A phenylalanine on a strand, with tyrosines nearby and helices rich in arginine and lysine alongside, marks this site on large ribosomal subunit protein uL18 from the Patescibacteria group. The structures and verdicts here all come from computation, and no affinity has been measured.

Target sequence: MKTKNEKRLRRKLRIRAKVSGTKDRPRMAVFRSNTSLYVQMIDDGTGRTLMAASIKGASMVNAKKLGTDIVVLAKKHHIKAVVFDRGGYRYHGVVKVLADAVREGGLLV

Starting binder, the initial lead: EVKIMDLEEMKEMLEEFIQDFENYLENGDDNYDFDFDGDEDDDEDSEEARLIAIEYILDFMKEILAAIEQ

Backbone model:
Amino acid sequence: MKTKNEKRLRRKLRIRAKVSGTKDRPRMAVFRSNTSLYVQMIDDGTGRTLMAASIKGASMVNAKKLGTDIVVLAKKHHIKAVVFDRGGYRYHGVVKVLADAVREGGLLV
Amino acid sequence: EVKIMDLEEMKEMLEEFIQDFENYLENGDDNYDFDFDGDEDDDEDSEEARLIAIEYILDFMKEILAAIEQ
Repeated sequence: MKTKNEKRLRRKLRIRAKVSGTKDRPRMAVFRSNTSLYVQMIDDGTGRTLMAASIKGASMVNAKKLGTDIVVLAKKHHIKAVVFDRGGYRYHGVVKVLADAVREGGLLV
Repeated sequence: EVKIMDLEEMKEMLEEFIQDFENYLENGDDNYDFDFDGDEDDDEDSEEARLIAIEYILDFMKEILAAIEQ
């Protein structure tokens, strides 16, 4: 049974991670460890990273703060929309709070 | 405190994450106790789902690191 679930989970993760960003709507990639959150905005058309930020402490409070601050930076770069890329993380808890903070700050997600 | 990162700082952070995740795959270290993805019909086996998600995140970090080093 684990082989069947493993194959299905792999396909779903691969499909979701095939998100692509552009200069006008960059890919917002999220990484999380037990101790830190990391966000990177990527123009996949050119392969360039447009901006990145991190915060120590992978808490919901810090996720909200990180999302709020990255939106301020994105607006300075004239970015109005992103494609949210949760990577292999569940869209839940800290990751969801980050995405919600970005949306509340005024970026189309 | 939010830290705005330059390209060199992003590279160093990604390299550290890659090393840490590779160690987790090899040794099963419980220092990585956080939610990895499954959807609602695939959430029954969290440990195998964690390992698959970690492998995917590792590949993803290596992609981003390679793009920075261009």

Each variant mutates the binder and is compared with the current lead.

Q: Binder Phe36 rests on target Tyr89, Ile57 on Gly88 and Tyr89, and Glu48 has no lasting partner. What happens with leucine in place of Phe36, glutamine in place of Glu48 and valine in place of Ile57?

A: The set is predicted to be harmless, and the lead stands. Leu36 and Val57 still reach target Tyr89, and Gln48 meets Arg8. Smaller hydrophobic side chains apparently cover the tyrosine adequately.

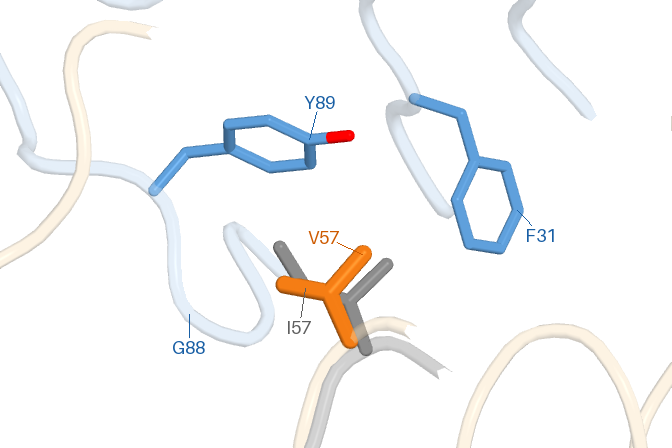
Valine in place of Ile57 near target Phe31, Gly88 and Tyr89, with the old side chain gray, the new orange and the target blue. Only one of the repeated predictions is pictured each time, with dashes for its possible hydrogen bonds; the text goes by what most predictions agree on, which may be fewer bonds.

Q: What about alanine in place of Glu44, which is unengaged, and phenylalanine in place of Tyr56, which grazes target Gly88?

A: Predicted affinity holds steady, so neither is kept. Phe56 lies against target Ile15 and Arg16 without evident benefit, and Ala44 finds no partner.

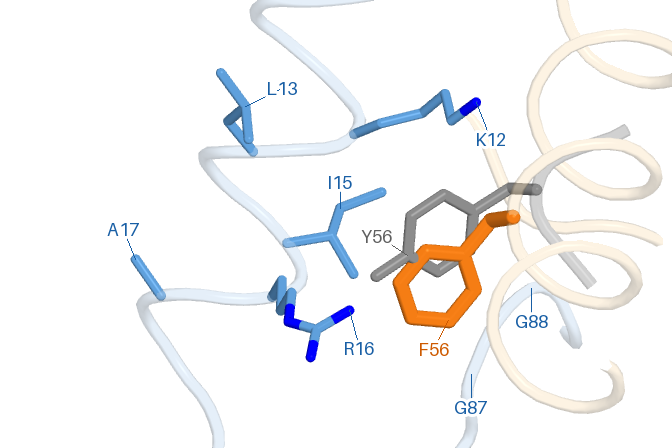
Phenylalanine in place of Tyr56, with target Ile15, Arg16 and Gly88.

Q: Binder Asp39, Glu44 and Glu48 lack persistent contacts. How does a variant fare with valine in place of Asp39 and aspartate in place of both glutamates?

A: It is predicted to be harmless and is set aside. Asp48 forms a salt bridge with target Lys4, and the Val39 backbone hydrogen-bonds to Arg90. Such bonds may gain little where water competes for them.

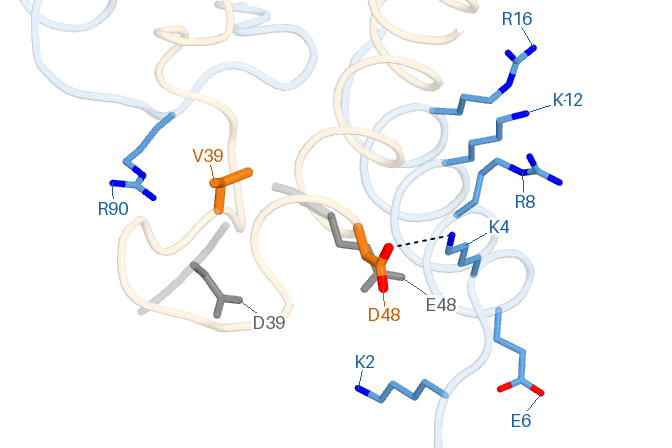
Aspartate in place of Glu48 and valine in place of Asp39, with target Lys4, Arg8 and Arg90.

Q: The backbone of binder Asp33 bonds to target Asn34, Glu48 is free, and Ile57 touches Gly88 and Tyr89. What follows from glutamate in place of Asp33, leucine in place of Glu48 and glutamine in place of Ile57?

A: Predicted affinity stays level, as does the lead. Glu33 keeps the backbone bond, and Leu48 meets target Arg8. Gln57 touches target Phe31 and Tyr89 and hydrogen-bonds to the Gly87 backbone, perhaps offsetting the cost of enclosing a polar group.

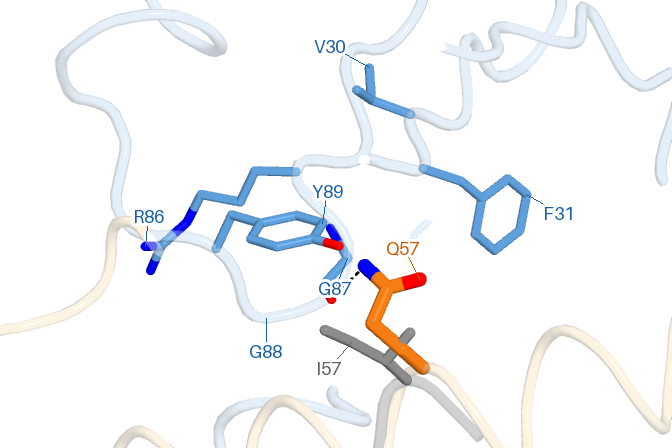
Glutamine in place of Ile57, with target Phe31, Gly87 and Tyr89.

Q: Binder Met10 contacts target Tyr38, Thr49 and Ala52; Phe34 contacts Arg32, Ser33, Asn34 and Tyr89; Asp35 touches Arg90 and bonds to His92. What of alanine in place of Met10 and Asp35, with methionine in place of Phe34?

A: These mutations are predicted to be harmless but are not adopted. Ala10 retains target Tyr38, Met34 retains Arg32 and Ser33, and Ala35 pairs backbones with Arg90. None of the original side chains seems indispensable.

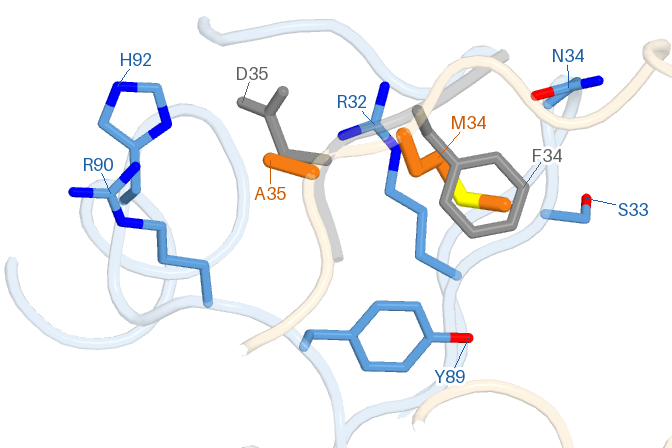
Methionine in place of Phe34 and alanine in place of Asp35, with target Arg32, Ser33, Arg90 and His92.

Q: Binder Lys3 pairs backbones with target Ser54, while Glu48 and Glu55 are unengaged. What results from leucine in place of Lys3, phenylalanine in place of Glu48 and alanine in place of Glu55?

A: Predicted affinity decreases, and the variant is dropped. It has no reliable modelled placement, so contacts cannot explain why. Removing acids opposite a basic target might contribute, although losing Glu48 was tolerated earlier.

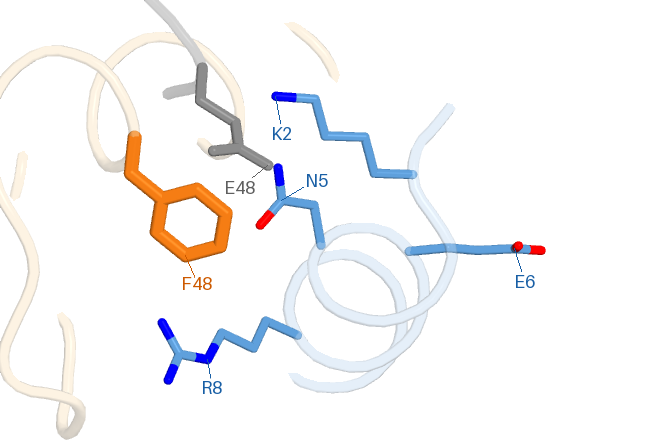
Phenylalanine in place of Glu48, with target Lys2, Asn5 and Arg8.

Q: Binder Met10 sits by target Tyr38, Thr49 and Ala52, Phe34 by Arg32 to Asn34 and Tyr89, and Phe36 on Tyr89. What about phenylalanine in place of Met10, methionine in place of Phe34 and glutamate in place of Phe36?

A: The combination is predicted to be harmful, leaving the lead intact. Its docking is too uncertain to interpret. Since Met34 was tolerated before, suspicion falls on the bulk of Phe10 or the charge of Glu36.

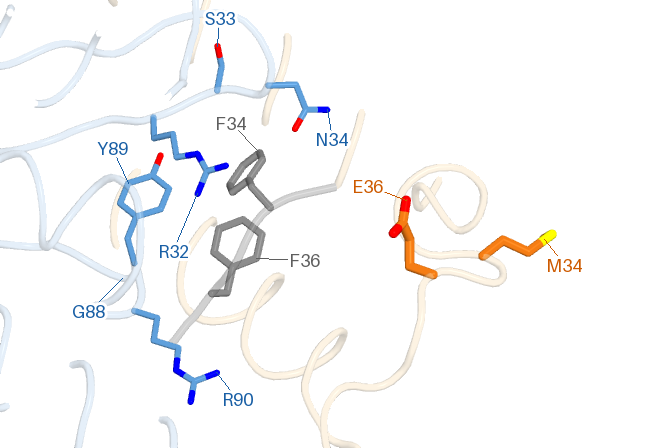
Methionine in place of Phe34 and glutamate in place of Phe36, overlaid on the earlier design's pose near target Arg32, Ser33 and Tyr89.

Q: Binder Phe17 touches target Phe31 and Ser33; Leu7 and Asp41 have no regular partners. What comes of isoleucine in place of Leu7, alanine in place of Phe17 and glutamate in place of Asp41?

A: Predicted affinity is essentially unchanged, and nothing carries forward. Ala17 still touches target Phe31, while binder Phe60 and Ile64 lose it. The contacts do not explain this tolerance.

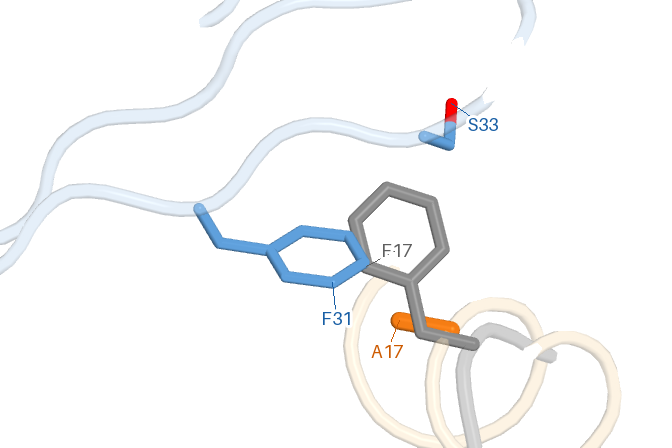
Alanine in place of Phe17, with target Phe31 and Ser33.

Q: Binder Ile64 contacts target Phe31 and Ile42, whereas Asp20 and Asp39 are unengaged. What happens with glutamate in place of each aspartate and leucine in place of Ile64?

A: Predicted affinity increases, making this the current lead. Leu64 keeps the same partners, Glu20 brushes target Ser33 and Asn34, and Glu39 brushes Arg90. Binder Asp35 gains a salt bridge to that arginine. Longer reach or a better leucine fit could be responsible.

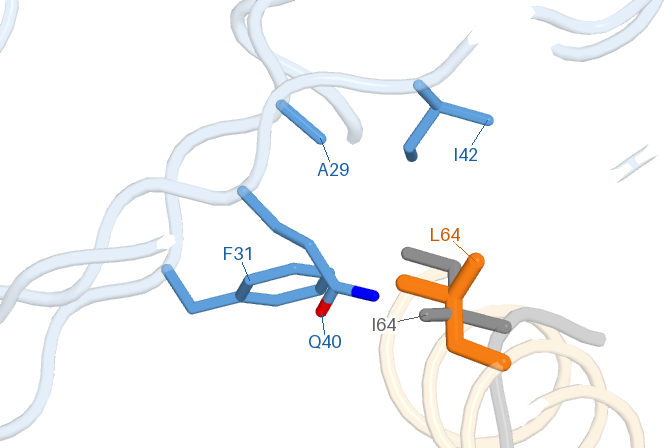
Leucine in place of Ile64, with target Ala29, Phe31, Gln40 and Ile42.

Q: Binder Phe21 skims target Arg32 and Tyr89, and Ile52 lies against Arg8 and Arg11. What about tyrosine in place of Phe21 and aspartate in place of Ile52?

A: The pair is predicted to be helpful and joins the lead. Tyr21 hydrogen-bonds to target Tyr89 and the Arg32 backbone. Asp52 forms salt bridges with target Arg8 and Arg11, though binder Asp35 loses its bridge. Both mutations plausibly give polar groups partners that hydrocarbon could not, and neither can be credited alone.

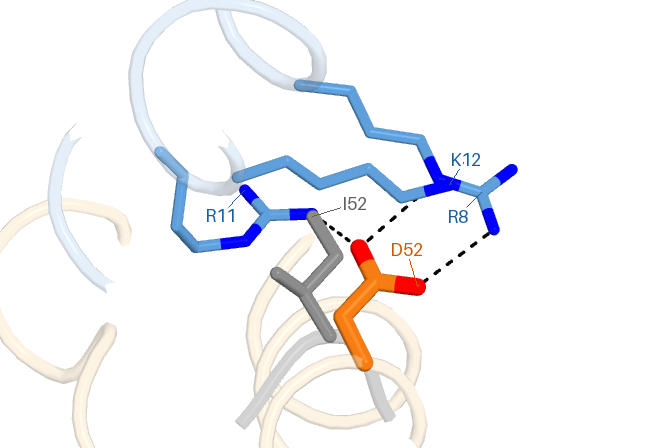
Aspartate in place of Ile52, with target Arg8, Arg11 and Lys12.

Q: Binder Gly38 lightly touches target Arg11 and Arg14, and Leu64 covers Phe31 and Ile42. How does valine in place of both fare?

A: Predicted affinity decreases, so both are discarded. Val64 loses target Ile42, and Val38 only skims Arg14 and Arg90. Valine may be too short at position 64, or may constrain the loop at 38.

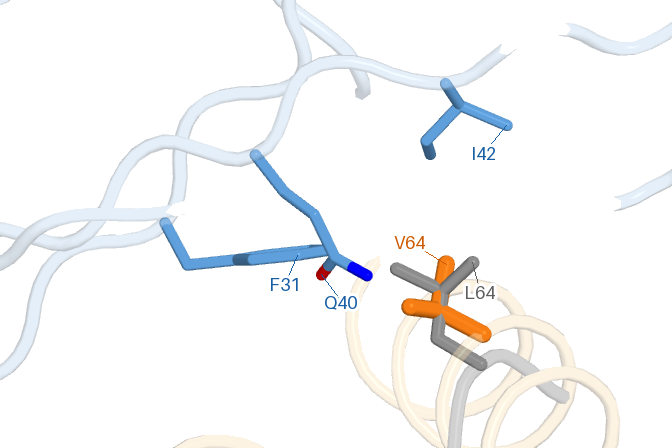
Valine in place of Leu64, with target Phe31, Gln40 and Ile42.

Q: Binder Lys3 pairs backbones with target Ser54, Asp35 bonds to Arg90 and His92, and Phe36 rests on Tyr89. What follows from arginine in place of Lys3, phenylalanine in place of Asp35 and glycine in place of Phe36?

A: This variant is predicted to be harmful and is not retained. Arg3 preserves its bond. Phe35 takes over target Tyr89 but forfeits the hydrogen bonds, Gly36 merely grazes Arg32, and binder Phe34 loses Arg32 to Asn34. The loop has probably shifted.

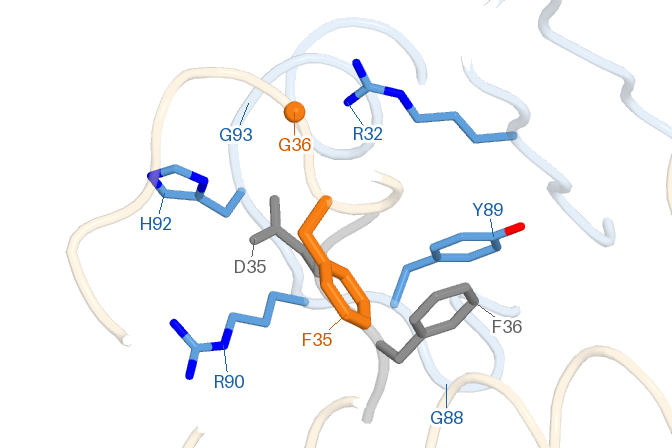
Phenylalanine in place of Asp35 and glycine in place of Phe36, with target Tyr89, Arg90 and His92.

Q: What about tryptophan in place of Phe34, which contacts target Arg32, Ser33, Asn34 and Tyr89, and proline in place of the unengaged Asp41?

A: Both together are predicted to be harmless, and the lead remains. Trp34 adds a hydrogen bond to target Asn34 but leaves Tyr89, possibly an even trade. Pro41 stays unengaged.

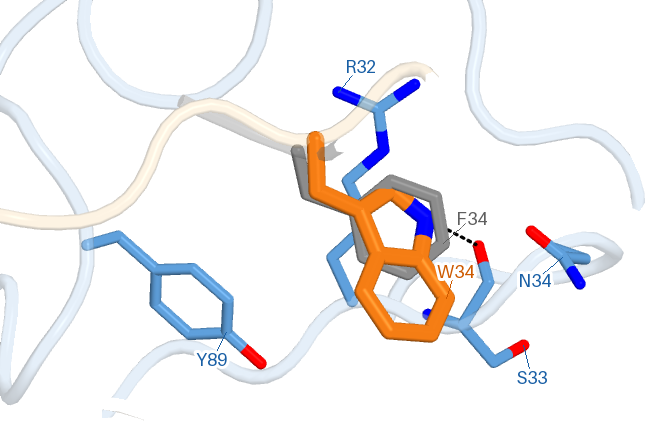
Tryptophan in place of Phe34, with target Arg32, Ser33, Asn34 and Tyr89.

Q: Binder Phe17 now spans target Phe31 to Ser33, Ser36 and Tyr38; Ile57 touches Phe31, Gly88 and Tyr89; Leu64 touches Phe31 and Ile42. What results from isoleucine in place of Phe17, leucine in place of Ile57 and valine in place of Leu64?

A: Predicted affinity decreases, and the lead is kept. All three positions lose target Phe31, with Ile17 retaining only Tyr38. Thinner coverage may matter, but Ala17 was tolerated earlier, and Val64 recurs in an unfavorable variant without ever being isolated.

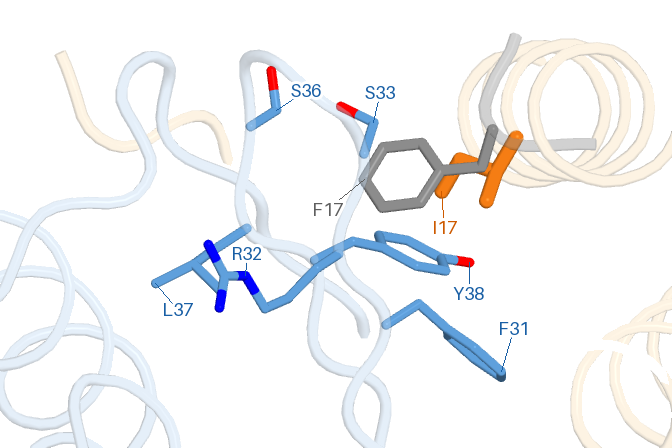
Isoleucine in place of Phe17, with target Phe31, Ser33 and Tyr38.

Q: Binder Asp35 bonds to target Arg90 and His92, Phe36 touches Tyr89, and Ala49 touches Arg11. What of serine in place of Asp35, aspartate in place of Phe36 and valine in place of Ala49?

A: Predicted affinity decreases sharply, and the variant is dropped. Ser35 disengages, Asp36 trades target Tyr89 for a glancing touch on His92, and Val49 only skims Arg11. Binder Asp37 loses its salt bridge to target Arg14. As Ala35 and Leu36 were tolerated, losing hydrophobic character at 36 is a likely contributor.

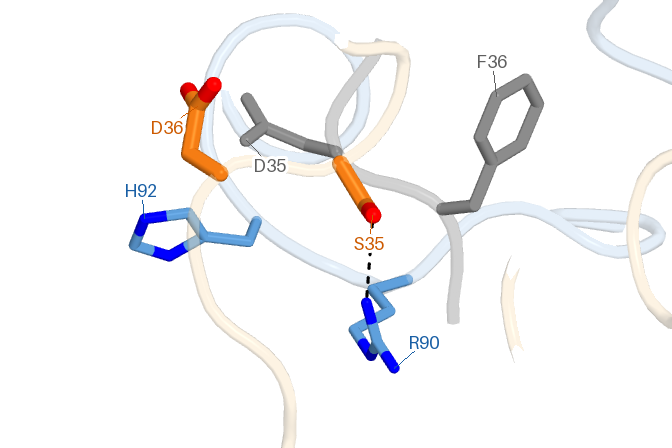
Aspartate in place of Phe36 and serine in place of Asp35, with the old binder overlaid on the new pose near target Arg90 and His92.

Q: Binder Leu51 has no regular partner, Phe60 contacts target Arg27, Ala29 and Phe31, and Ile68 grazes Gln40. What happens with arginine in place of Leu51, glutamine in place of Phe60 and leucine in place of Ile68?

A: Predicted affinity increases, and this becomes the current lead. Gln60 keeps only target Phe31, Leu68 brushes Gln40 and Thr49, and Arg51 remains unengaged. These contacts do not account for the gain.

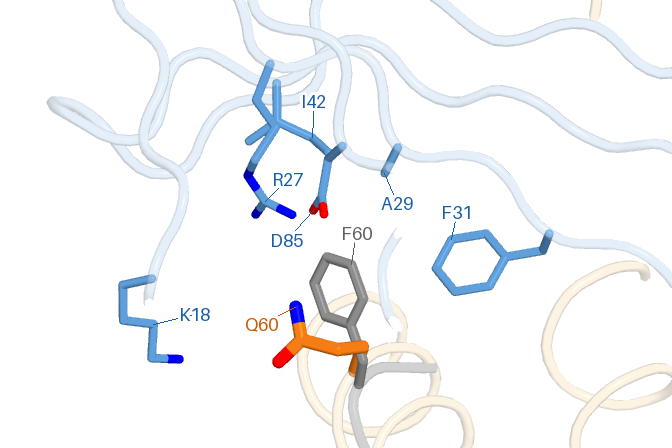
Glutamine in place of Phe60, with target Arg27, Ala29 and Phe31.

That variant is the best overall, with a confidently modelled interface and predicted affinity far above the start. It carries Glu20, Tyr21, Glu39, Arg51, Asp52, Gln60, Leu64 and Leu68.

Final binder: EVKIMDLEEMKEMLEEFIQEYENYLENGDDNYDFDFDGEEDDDEDSEEARRDAIEYILDQMKELLAALEQ

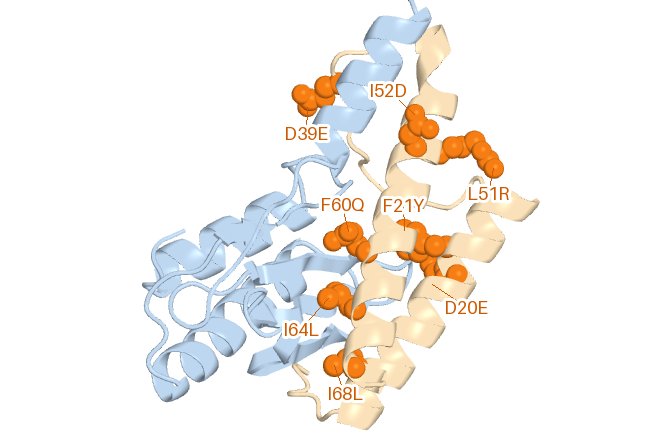
The final complex, with the target pale blue, the binder pale orange and side chains that differ from the start as orange spheres.

The predictions favor a binder that surrounds target Phe31 with largely hydrophobic side chains: Phe17, Ile57, Met61 and Leu64, the last also reaching target Ile42. Glutamine suits position 60. At the binder's N-terminus, Lys3 and Met5 pair backbones with target Ser54 and Ala52, while Val2 and Ile4 supply hydrophobic contact with the neighboring helix.

Around target Tyr89, the predictions favor phenylalanine or leucine at binder position 36 and a hydrogen-bonding tyrosine at 21, with position 34 accepting varied large side chains. Acids complement the basic surface, notably binder Asp52 against target Arg8 and Arg11, and Asp37 against Arg14 and Arg86, although an extra salt bridge does not always raise predicted affinity. The choices to avoid are an acid or glycine at 36 and valine at 64, bearing in mind that each was tried only alongside other mutations.